Fitting a minibinder to the helices of an EF-hand protein

An exposed isoleucine, with a second isoleucine beside it and an aspartate just beyond, marks a site on a Ca2+-binding protein of the EF-hand superfamily from Reichenbachiella. This target is paired here with a minibinder of 63 residues. All structures and effects on binding are computed rather than measured, and they may be mistaken.

Target sequence: MLTPLQIRKLSHFFNILDFDKNGSIEADDFEAIGENLAIIRDIDLDTPEYEVVMGMTQGIWEKLVPYVENGQGTREQWLQFMTVLLDPKNIETYKKYLNNFVSTLFKLFDINDDGYISQTEYIDLFIGMRIEVRFAPKAFRNLDTNQDGRLSKEEMIRSVDQFMRSDNPNAAGNWLFGGWEESKV

Starting binder sequence: MTPDERFVDFVIEFVREMFRASKKYKPALIVLIFAANRILKRRGASKETRKRLRDFLREFPAQ

Co-folded model of the target and the binder:
Amino acid sequence: MLTPLQIRKLSHFFNILDFDKNGSIEADDFEAIGENLAIIRDIDLDTPEYEVVMGMTQGIWEKLVPYVENGQGTREQWLQFMTVLLDPKNIETYKKYLNNFVSTLFKLFDINDDGYISQTEYIDLFIGMRIEVRFAPKAFRNLDTNQDGRLSKEEMIRSVDQFMRSDNPNAAGNWLFGGWEESKV
Amino acid sequence: MTPDERFVDFVIEFVREMFRASKKYKPALIVLIFAANRILKRRGASKETRKRLRDFLREFPAQ
């Protein structure tokens, strides 16, 4: 069962995906995010990197498909998908998806291949996902728990996991996608 | 000036004028800038021309 805090955070994630606010998400929403990330990262259409970014976003949609009707997922269906994914009996599958997601983000955004994501790169992620950019500096400061001005892969894994599973309203990872408290449930 | 450069000038000026008219247009204008970027990429615009619109894409959402 999702906690009230998880429902609020995961509903925030749904609202980001449902950019046109029609109450449903579909394959085109995930395709648009992939295309936007490719644009902001200057990834050309016929490159392996393009296949990586499009595969990441389409892969999330593909996992959601069993829960949706007529190619459209409501918030309730999104939350049902999340309830199953985050069920403790599925912990190994969840960890695999989590690690793959973070590894892909680093492949796309760690421009100098130093194992860290800078604040500039994190802002690009917000722009590509169409998250309110004014929250990105505060979100980055909260995720950067050792305050070295950059995000390690381990910090990002912890942050995504806290976003998805933490019931602590003060967890740093709650800020992964910005102003989650201002989002409507 | 190339047609691609004129397109970028037009998009930037249009977005700025619409935003001055009303802040409520911001989400739609962000979508428009992304769409304009896709058009330039499909047309094979130079890296310099595409960078102008990407720089604007980084600048505008922060306003």
């Amino acid at each position: 069962m999702l906690t009230p805090l998880q429902i609020r955070k995961l509903s925030h994630f749904f609202n980001i995906l449902d950019f046109d606010k029609n109450g449903s998400i579909e394959a085109d929403d995930f395709e648009a995010i992939g295309e936007n990330l490719a644009i902001i990262r200057d990834i050309d259409l016929d490159t392996p990197e393009y296949e990586v970014v499009m595969g990441m976003t389409q892969g999330i949609w593909e996992k959601l498909v069993p829960y949706v009707e007529n190619g459209q997922g409501t918030r309730e269906q999104w939350l049902q998908f999340m309830t199953v994914l985050l069920d403790p009996k599925n912990i190994e599958t969840y960890k695999k998806y989590l690690n793959n997601f973070v590894s892909t983000l680093f492949k796309l955004f760690d421009i100098n291949d130093d194992g860290y994501i800078s604040q500039t790169e994190y802002i690009d992620l917000f722009i590509g996902m169409r998250i309110e950019v004014r929250f990105a500096p505060k979100a980055f400061r909260n995720l950067d728990t050792n305050q070295d001005g950059r995000l390690s892969k381990e910090e990002m894994i912890r942050s995504v996991d806290q976003f998805m599973r933490s019931d602590n309203p003060n967890a740093a990872g709650n800020w992964l996608f910005g102003g989650w408290e201002e989002s409507k449930v | 000036m190339t047609p691609d450069e004129r397109f970028v000038d037009f998009v930037i000026e249009f977005v700025r004028e619409m935003f001055r008219a009303s802040k409520k247009y911001k989400p739609a204008l962000i979508v428009l800038i992304f769409a304009a970027n896709r058009i330039l990429k499909r047309r094979g615009a130079s890296k310099e021309t595409r960078k102008r619109l990407r720089d604007f894409l980084r600048e505008f959402p922060a306003q």

The isoleucines are the target's Ile39 and Ile40, and the aspartate is its Asp42. The binder's second helix lies across target Phe19, Asn36 and Ile39, while its third meets target Ile40, Asp42, Asp124, Ile127 and Val133. Each step makes replacements in the running best, initially the starting binder, and is judged against it.

The first step combines R54Y and R58N, and is computed to be strongly unfavorable. Both arginines belong to the binder's third helix and rest against target Ile40. Arg54 forms a salt bridge with target Asp42, while Arg58 forms one with target Asp124 and donates a hydrogen bond to the Ile40 backbone. The variant cannot be placed reliably on the target, perhaps because neither new side chain is charged.

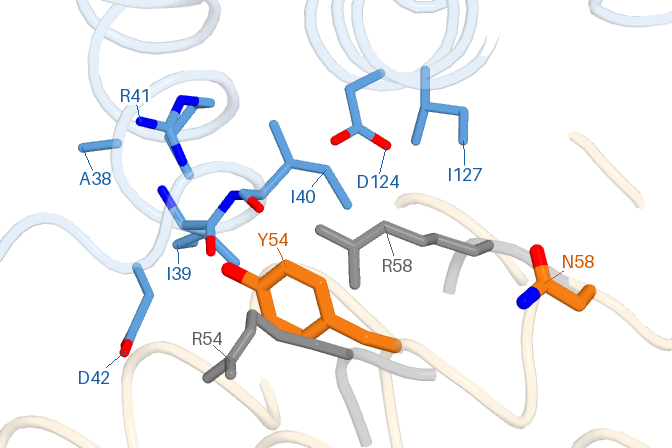
R54Y and R58N laid onto the earlier pose, with old side chains in gray, new ones in orange and target residues, including Ile40, Asp42 and Asp124, in blue. Dashes in these pictures mark polar contacts in a single prediction; the text counts only contacts that most of the models share.

K26R with R38M, in the second helix, is computed to be unfavorable. Binder residue 26 only grazes target Glu132 in either form, and methionine lies against target Ile39 as Arg38 did. These similar contacts leave the decline unexplained.

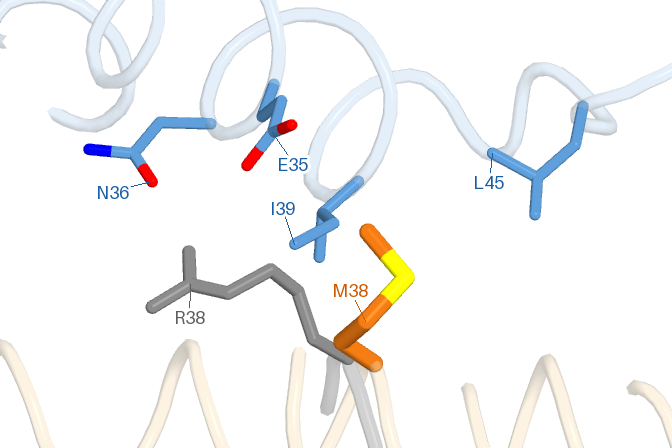
R38M beside target Glu35, Asn36, Ile39 and Leu45.

For V31Y, the computed effect is unfavorable. Valine and tyrosine both reach from the second helix to target Phe19, so the larger ring finds no new partner. A compact side chain may simply fit this spot better.

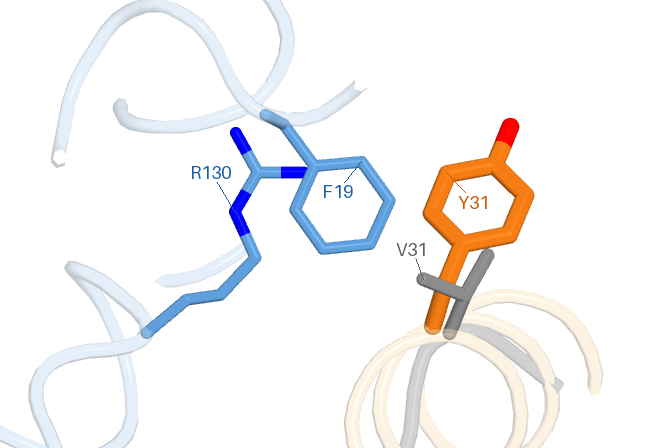
V31Y with target Phe19 and Arg130.

The replacement K47H is computed to be neutral. Lys47, in the binder's third helix, has no consistent partner, and histidine merely brushes target Asp42. Little is gained or lost, and the lysine stays.

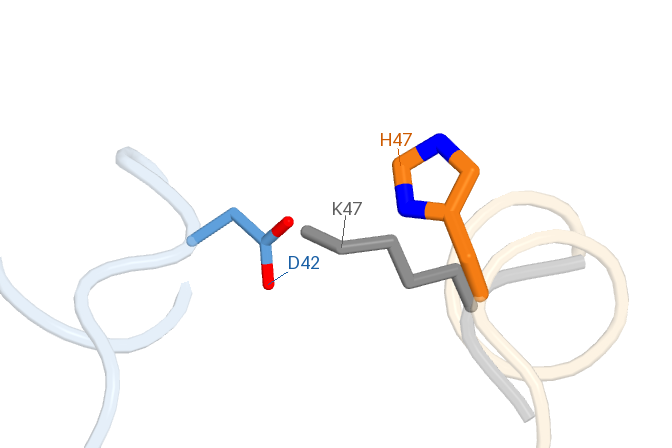
K47H near target Asp42.

Together, V31Y and R58W are computed to be highly unfavorable. No dependable pose emerges. Tryptophan cannot reproduce the salt bridge from binder Arg58 to target Asp124, and since V31Y alone costs less, R58W probably adds to the damage.

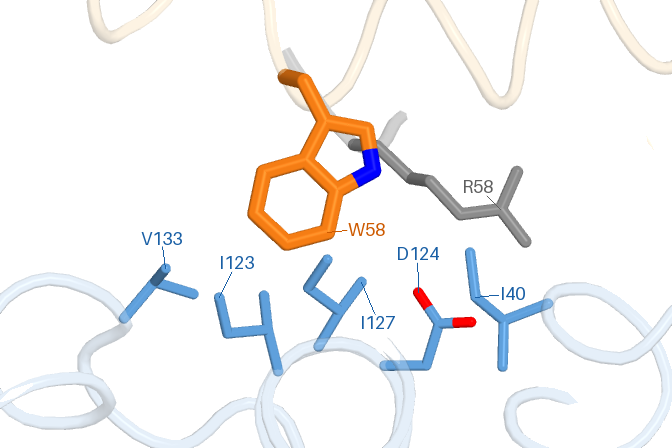
R58W laid onto the earlier pose, near target Ile40, Asp124 and Ile127.

Pairing R54I with P61I is computed to be unfavorable by a wide margin. Binder residue 54 gives up target Ile40 and Asp42 for Ile39, while residue 61 adds target Ile127 to its contact with Val133. Elsewhere, binder Val31, Arg38 and Leu57 lose their respective contacts with target Phe19, Ile39 and Ile40. Local hydrophobic gains seem to come at the expense of the wider fit.

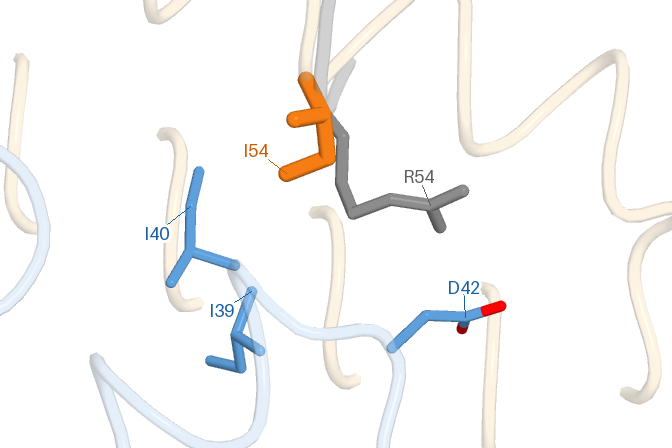
R54I with target Ile39, Ile40 and Asp42.

The next step, R50Q with R54L, is computed to be strongly unfavorable. Both binder arginines originally pair with target Asp42, and the variant has no trustworthy placement. Removing both positive partners of that carboxylate is a plausible cause.

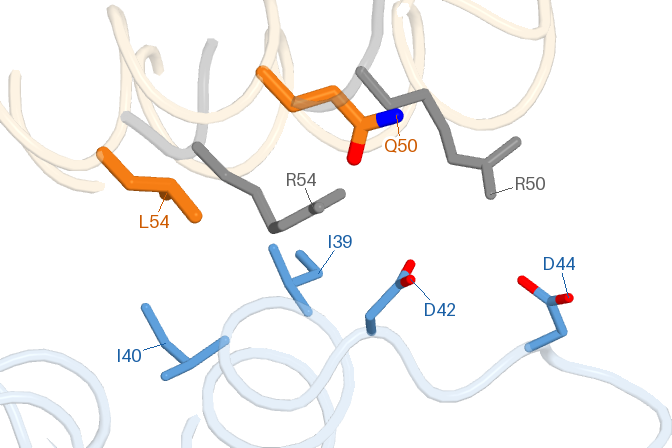
R50Q and R54L near target Ile39, Ile40, Asp42 and Asp44.

With R50K, the computed result is essentially unchanged. The binder's salt bridge moves from target Asp42 to Asp44, suggesting that this acidic loop accepts either positive side chain. The running best keeps Arg50.

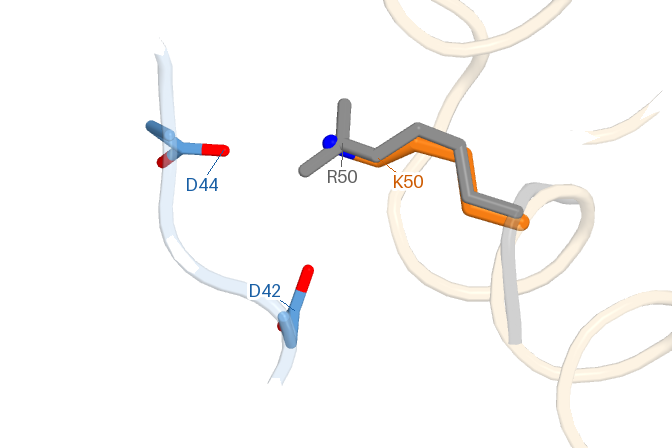
R50K beside target Asp42 and Asp44.

F34Y and R54I together are computed to be neutral, and are not carried forward. The pose shifts, however. Binder Phe34, in the second helix, contacts target Asn36, Ile39 and Ile127, whereas tyrosine meets target Phe19, Asn36 and Arg130 and hydrogen-bonds to the Ile127 backbone. Binder Ile54 lies on target Ile39 and Ile40, without the salt bridge to Asp42.

In this arrangement binder Asn37 and Arg38 leave target Ile39, and binder Lys41 releases the backbone of target Ile43. In exchange, Arg38 finds target Asp28 and Ala32, and binder Ile30 meets target Glu132. An unchanged outcome can thus conceal a rearranged interface whose gains and losses apparently balance.

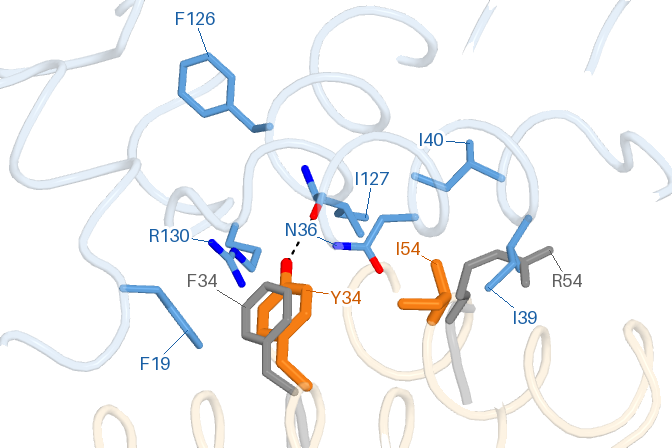
F34Y and R54I, with the old binder laid onto the new pose, near target Phe19, Asn36, Ile39, Ile40, Ile127 and Arg130.

On its own, K26R is computed to be unfavorable. The binder loses only a glancing contact with target Glu132, which hardly explains the result. Still, this replacement could account for the earlier decline when it accompanies R38M.

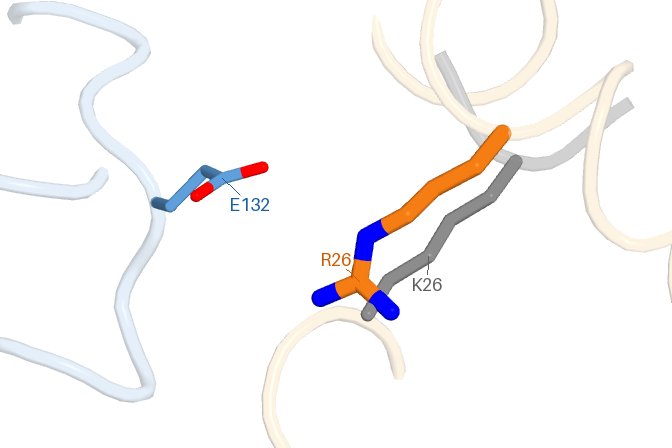
K26R near target Glu132.

The combination of P27V and F34N is computed to be very unfavorable. Binder Pro27 only skims target Phe19, but Phe34 spans target Ile39 and Ile127, a hydrophobic surface that a short, polar asparagine would cover poorly. That is a likely cause, although the variant's pose is uncertain and neither replacement is tested alone.

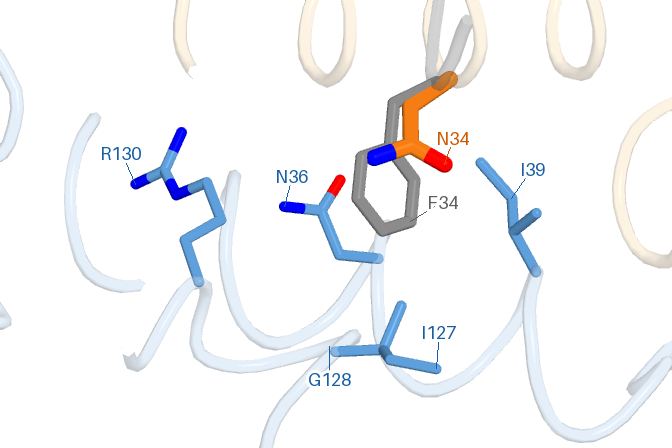
F34N laid onto the earlier pose, near target Asn36, Ile39 and Ile127.

The replacement P61A is computed to be strongly favorable, and the variant becomes the running best. At the end of the binder's third helix, proline contacts target Val133, whereas alanine contacts both Val133 and Ile127. Alanine restores a backbone amide hydrogen and suits a helix, so it may let this end settle against the hydrophobic patch. Isoleucine reaches the same two residues in the earlier variant, but its effect there cannot be separated from that of R54I.

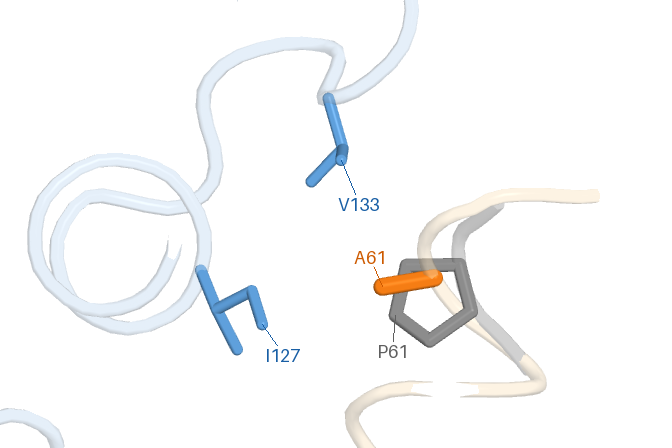
P61A with target Ile127 and Val133.

Made on this new background, K47R with R58M is computed to be strongly unfavorable. Binder Lys47 by now pairs with target Asp42, and arginine keeps that bridge while adding a hydrogen bond to the Asp42 backbone and a bridge to target Asp44. Methionine preserves the packing of binder Arg58 against target Ile40 and Ile127, but loses the Asp124 salt bridge and the hydrogen bond to the Ile40 backbone. Among other changes, binder Lys26 and Pro27 lose their contacts with target Glu132 and Phe19. Packing alone seems insufficient at position 58, though the paired replacements leave this an inference.

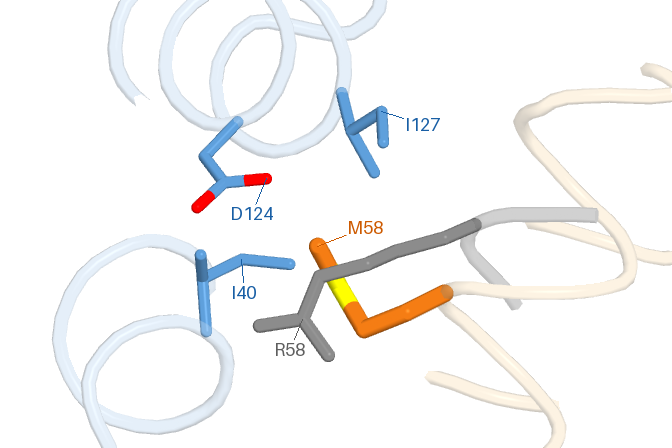
R58M with target Ile40, Asp124 and Ile127.

N37Y and K41R, both in the second helix, are computed to be favorable, and they join Ala61 in the running best. Tyrosine keeps the asparagine's contact with target Ile39 and offers it a broader nonpolar face. Binder residue 41 trades a hydrogen bond to the backbone of target Ile43 for a salt bridge with target Glu35 and packing against target Leu45. Either replacement, or both, may supply the gain, which comes even though binder Arg50 loses its bridge to target Asp42.

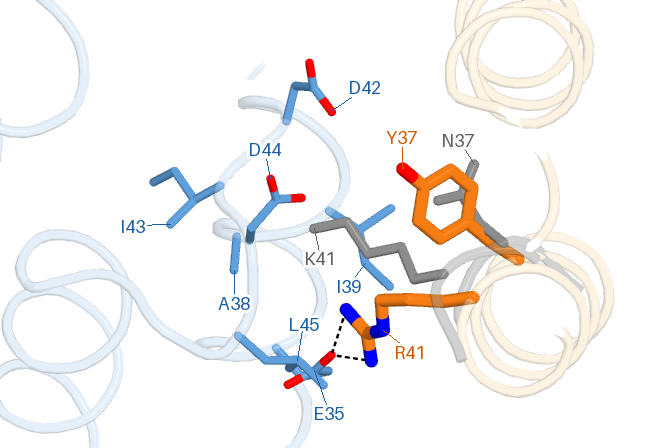
N37Y and K41R near target Glu35, Ile39, Ile43 and Leu45.

E5Q is computed to make no appreciable difference and is not kept. The position lies in the binder's first helix, where neither glutamate nor glutamine makes lasting contact with the target.

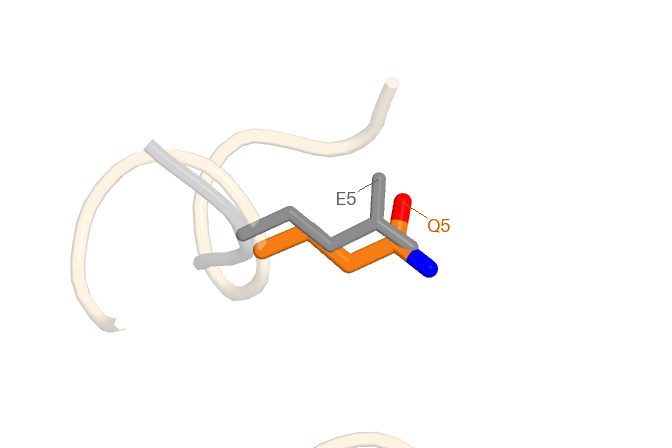
E5Q, with no target residue close enough to be drawn.

For F34M, the computed outcome is unfavorable. Methionine retains the contacts with target Asn36 and Ile39 but not Ile127, and binder Pro27 comes away from target Phe19. A flexible chain appears to span the two target helices less well than an aromatic ring.

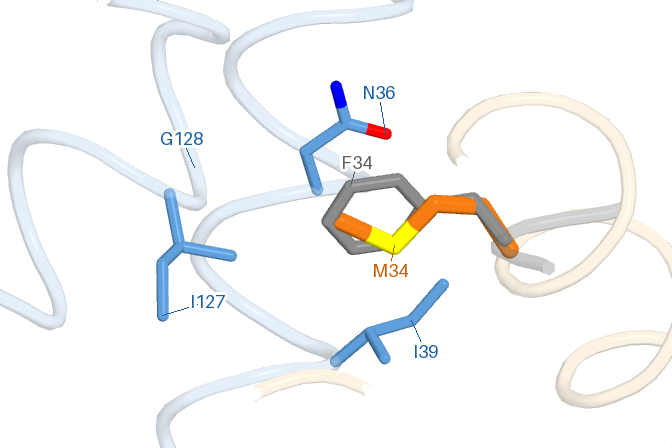
F34M with target Asn36, Ile39, Ile127 and Gly128.

V15T, in the first helix, is computed to be neutral, so valine remains. Neither side chain engages the target. Binder Arg50 regains its bridge to target Asp42 while binder Lys47 loses one to target Asp44, another sign that pairings along this loop may be interchangeable.

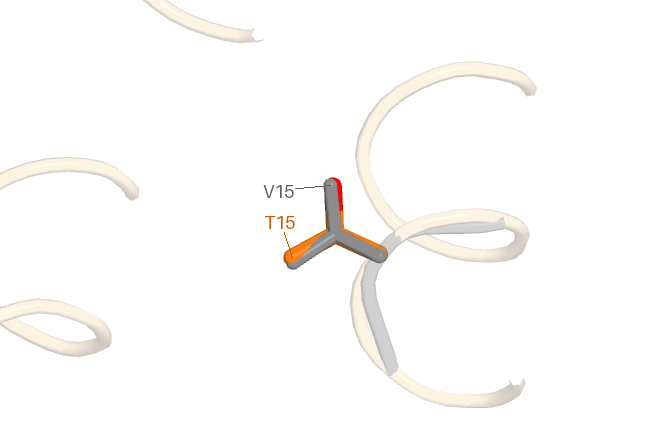
V15T, with no target residue near enough to appear.

The best design overall carries N37Y, K41R and P61A. It is computed to be far more favorable than the starting binder, and its interface is predicted with confidence.

Final binder sequence: MTPDERFVDFVIEFVREMFRASKKYKPALIVLIFAAYRILRRRGASKETRKRLRDFLREFAAQ

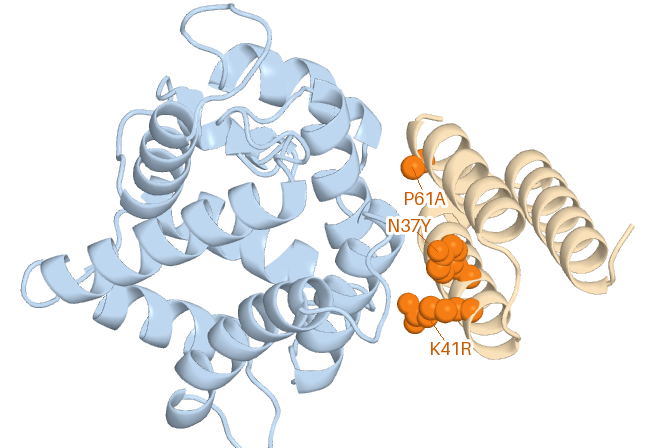
The whole final complex, with the target in pale blue, the binder in pale orange and the side chains that differ from the start as orange spheres.

The predictions favor a binder that covers the target's isoleucines with well-fitted nonpolar groups. An aromatic ring at binder position 34 spans target Ile39 and Ile127, binder Leu57 covers target Ile40 and Ile127, and a small alanine at binder position 61 meets target Ile127 and Val133. Compact Val31 suits the binder's contact with target Phe19. Binder Tyr37 and Arg41 are favored as a pair, facing target Ile39, Glu35 and Leu45.

Around this patch, the predictions favor positive side chains: binder Arg58 for target Asp124 and the Ile40 backbone, binder Lys47, Arg50 and Arg54 for the target loop bearing Asp42 and Asp44, and binder Lys26 for target Glu132. Every variant lacking Arg58 fares much worse, although each carries a second replacement, and loss of Arg54 is tolerated only alongside Tyr34 in a shifted pose. Besides removing these arginines, the binder changes to avoid are arginine at position 26, tyrosine at 31, and methionine or, probably, a small polar residue at 34.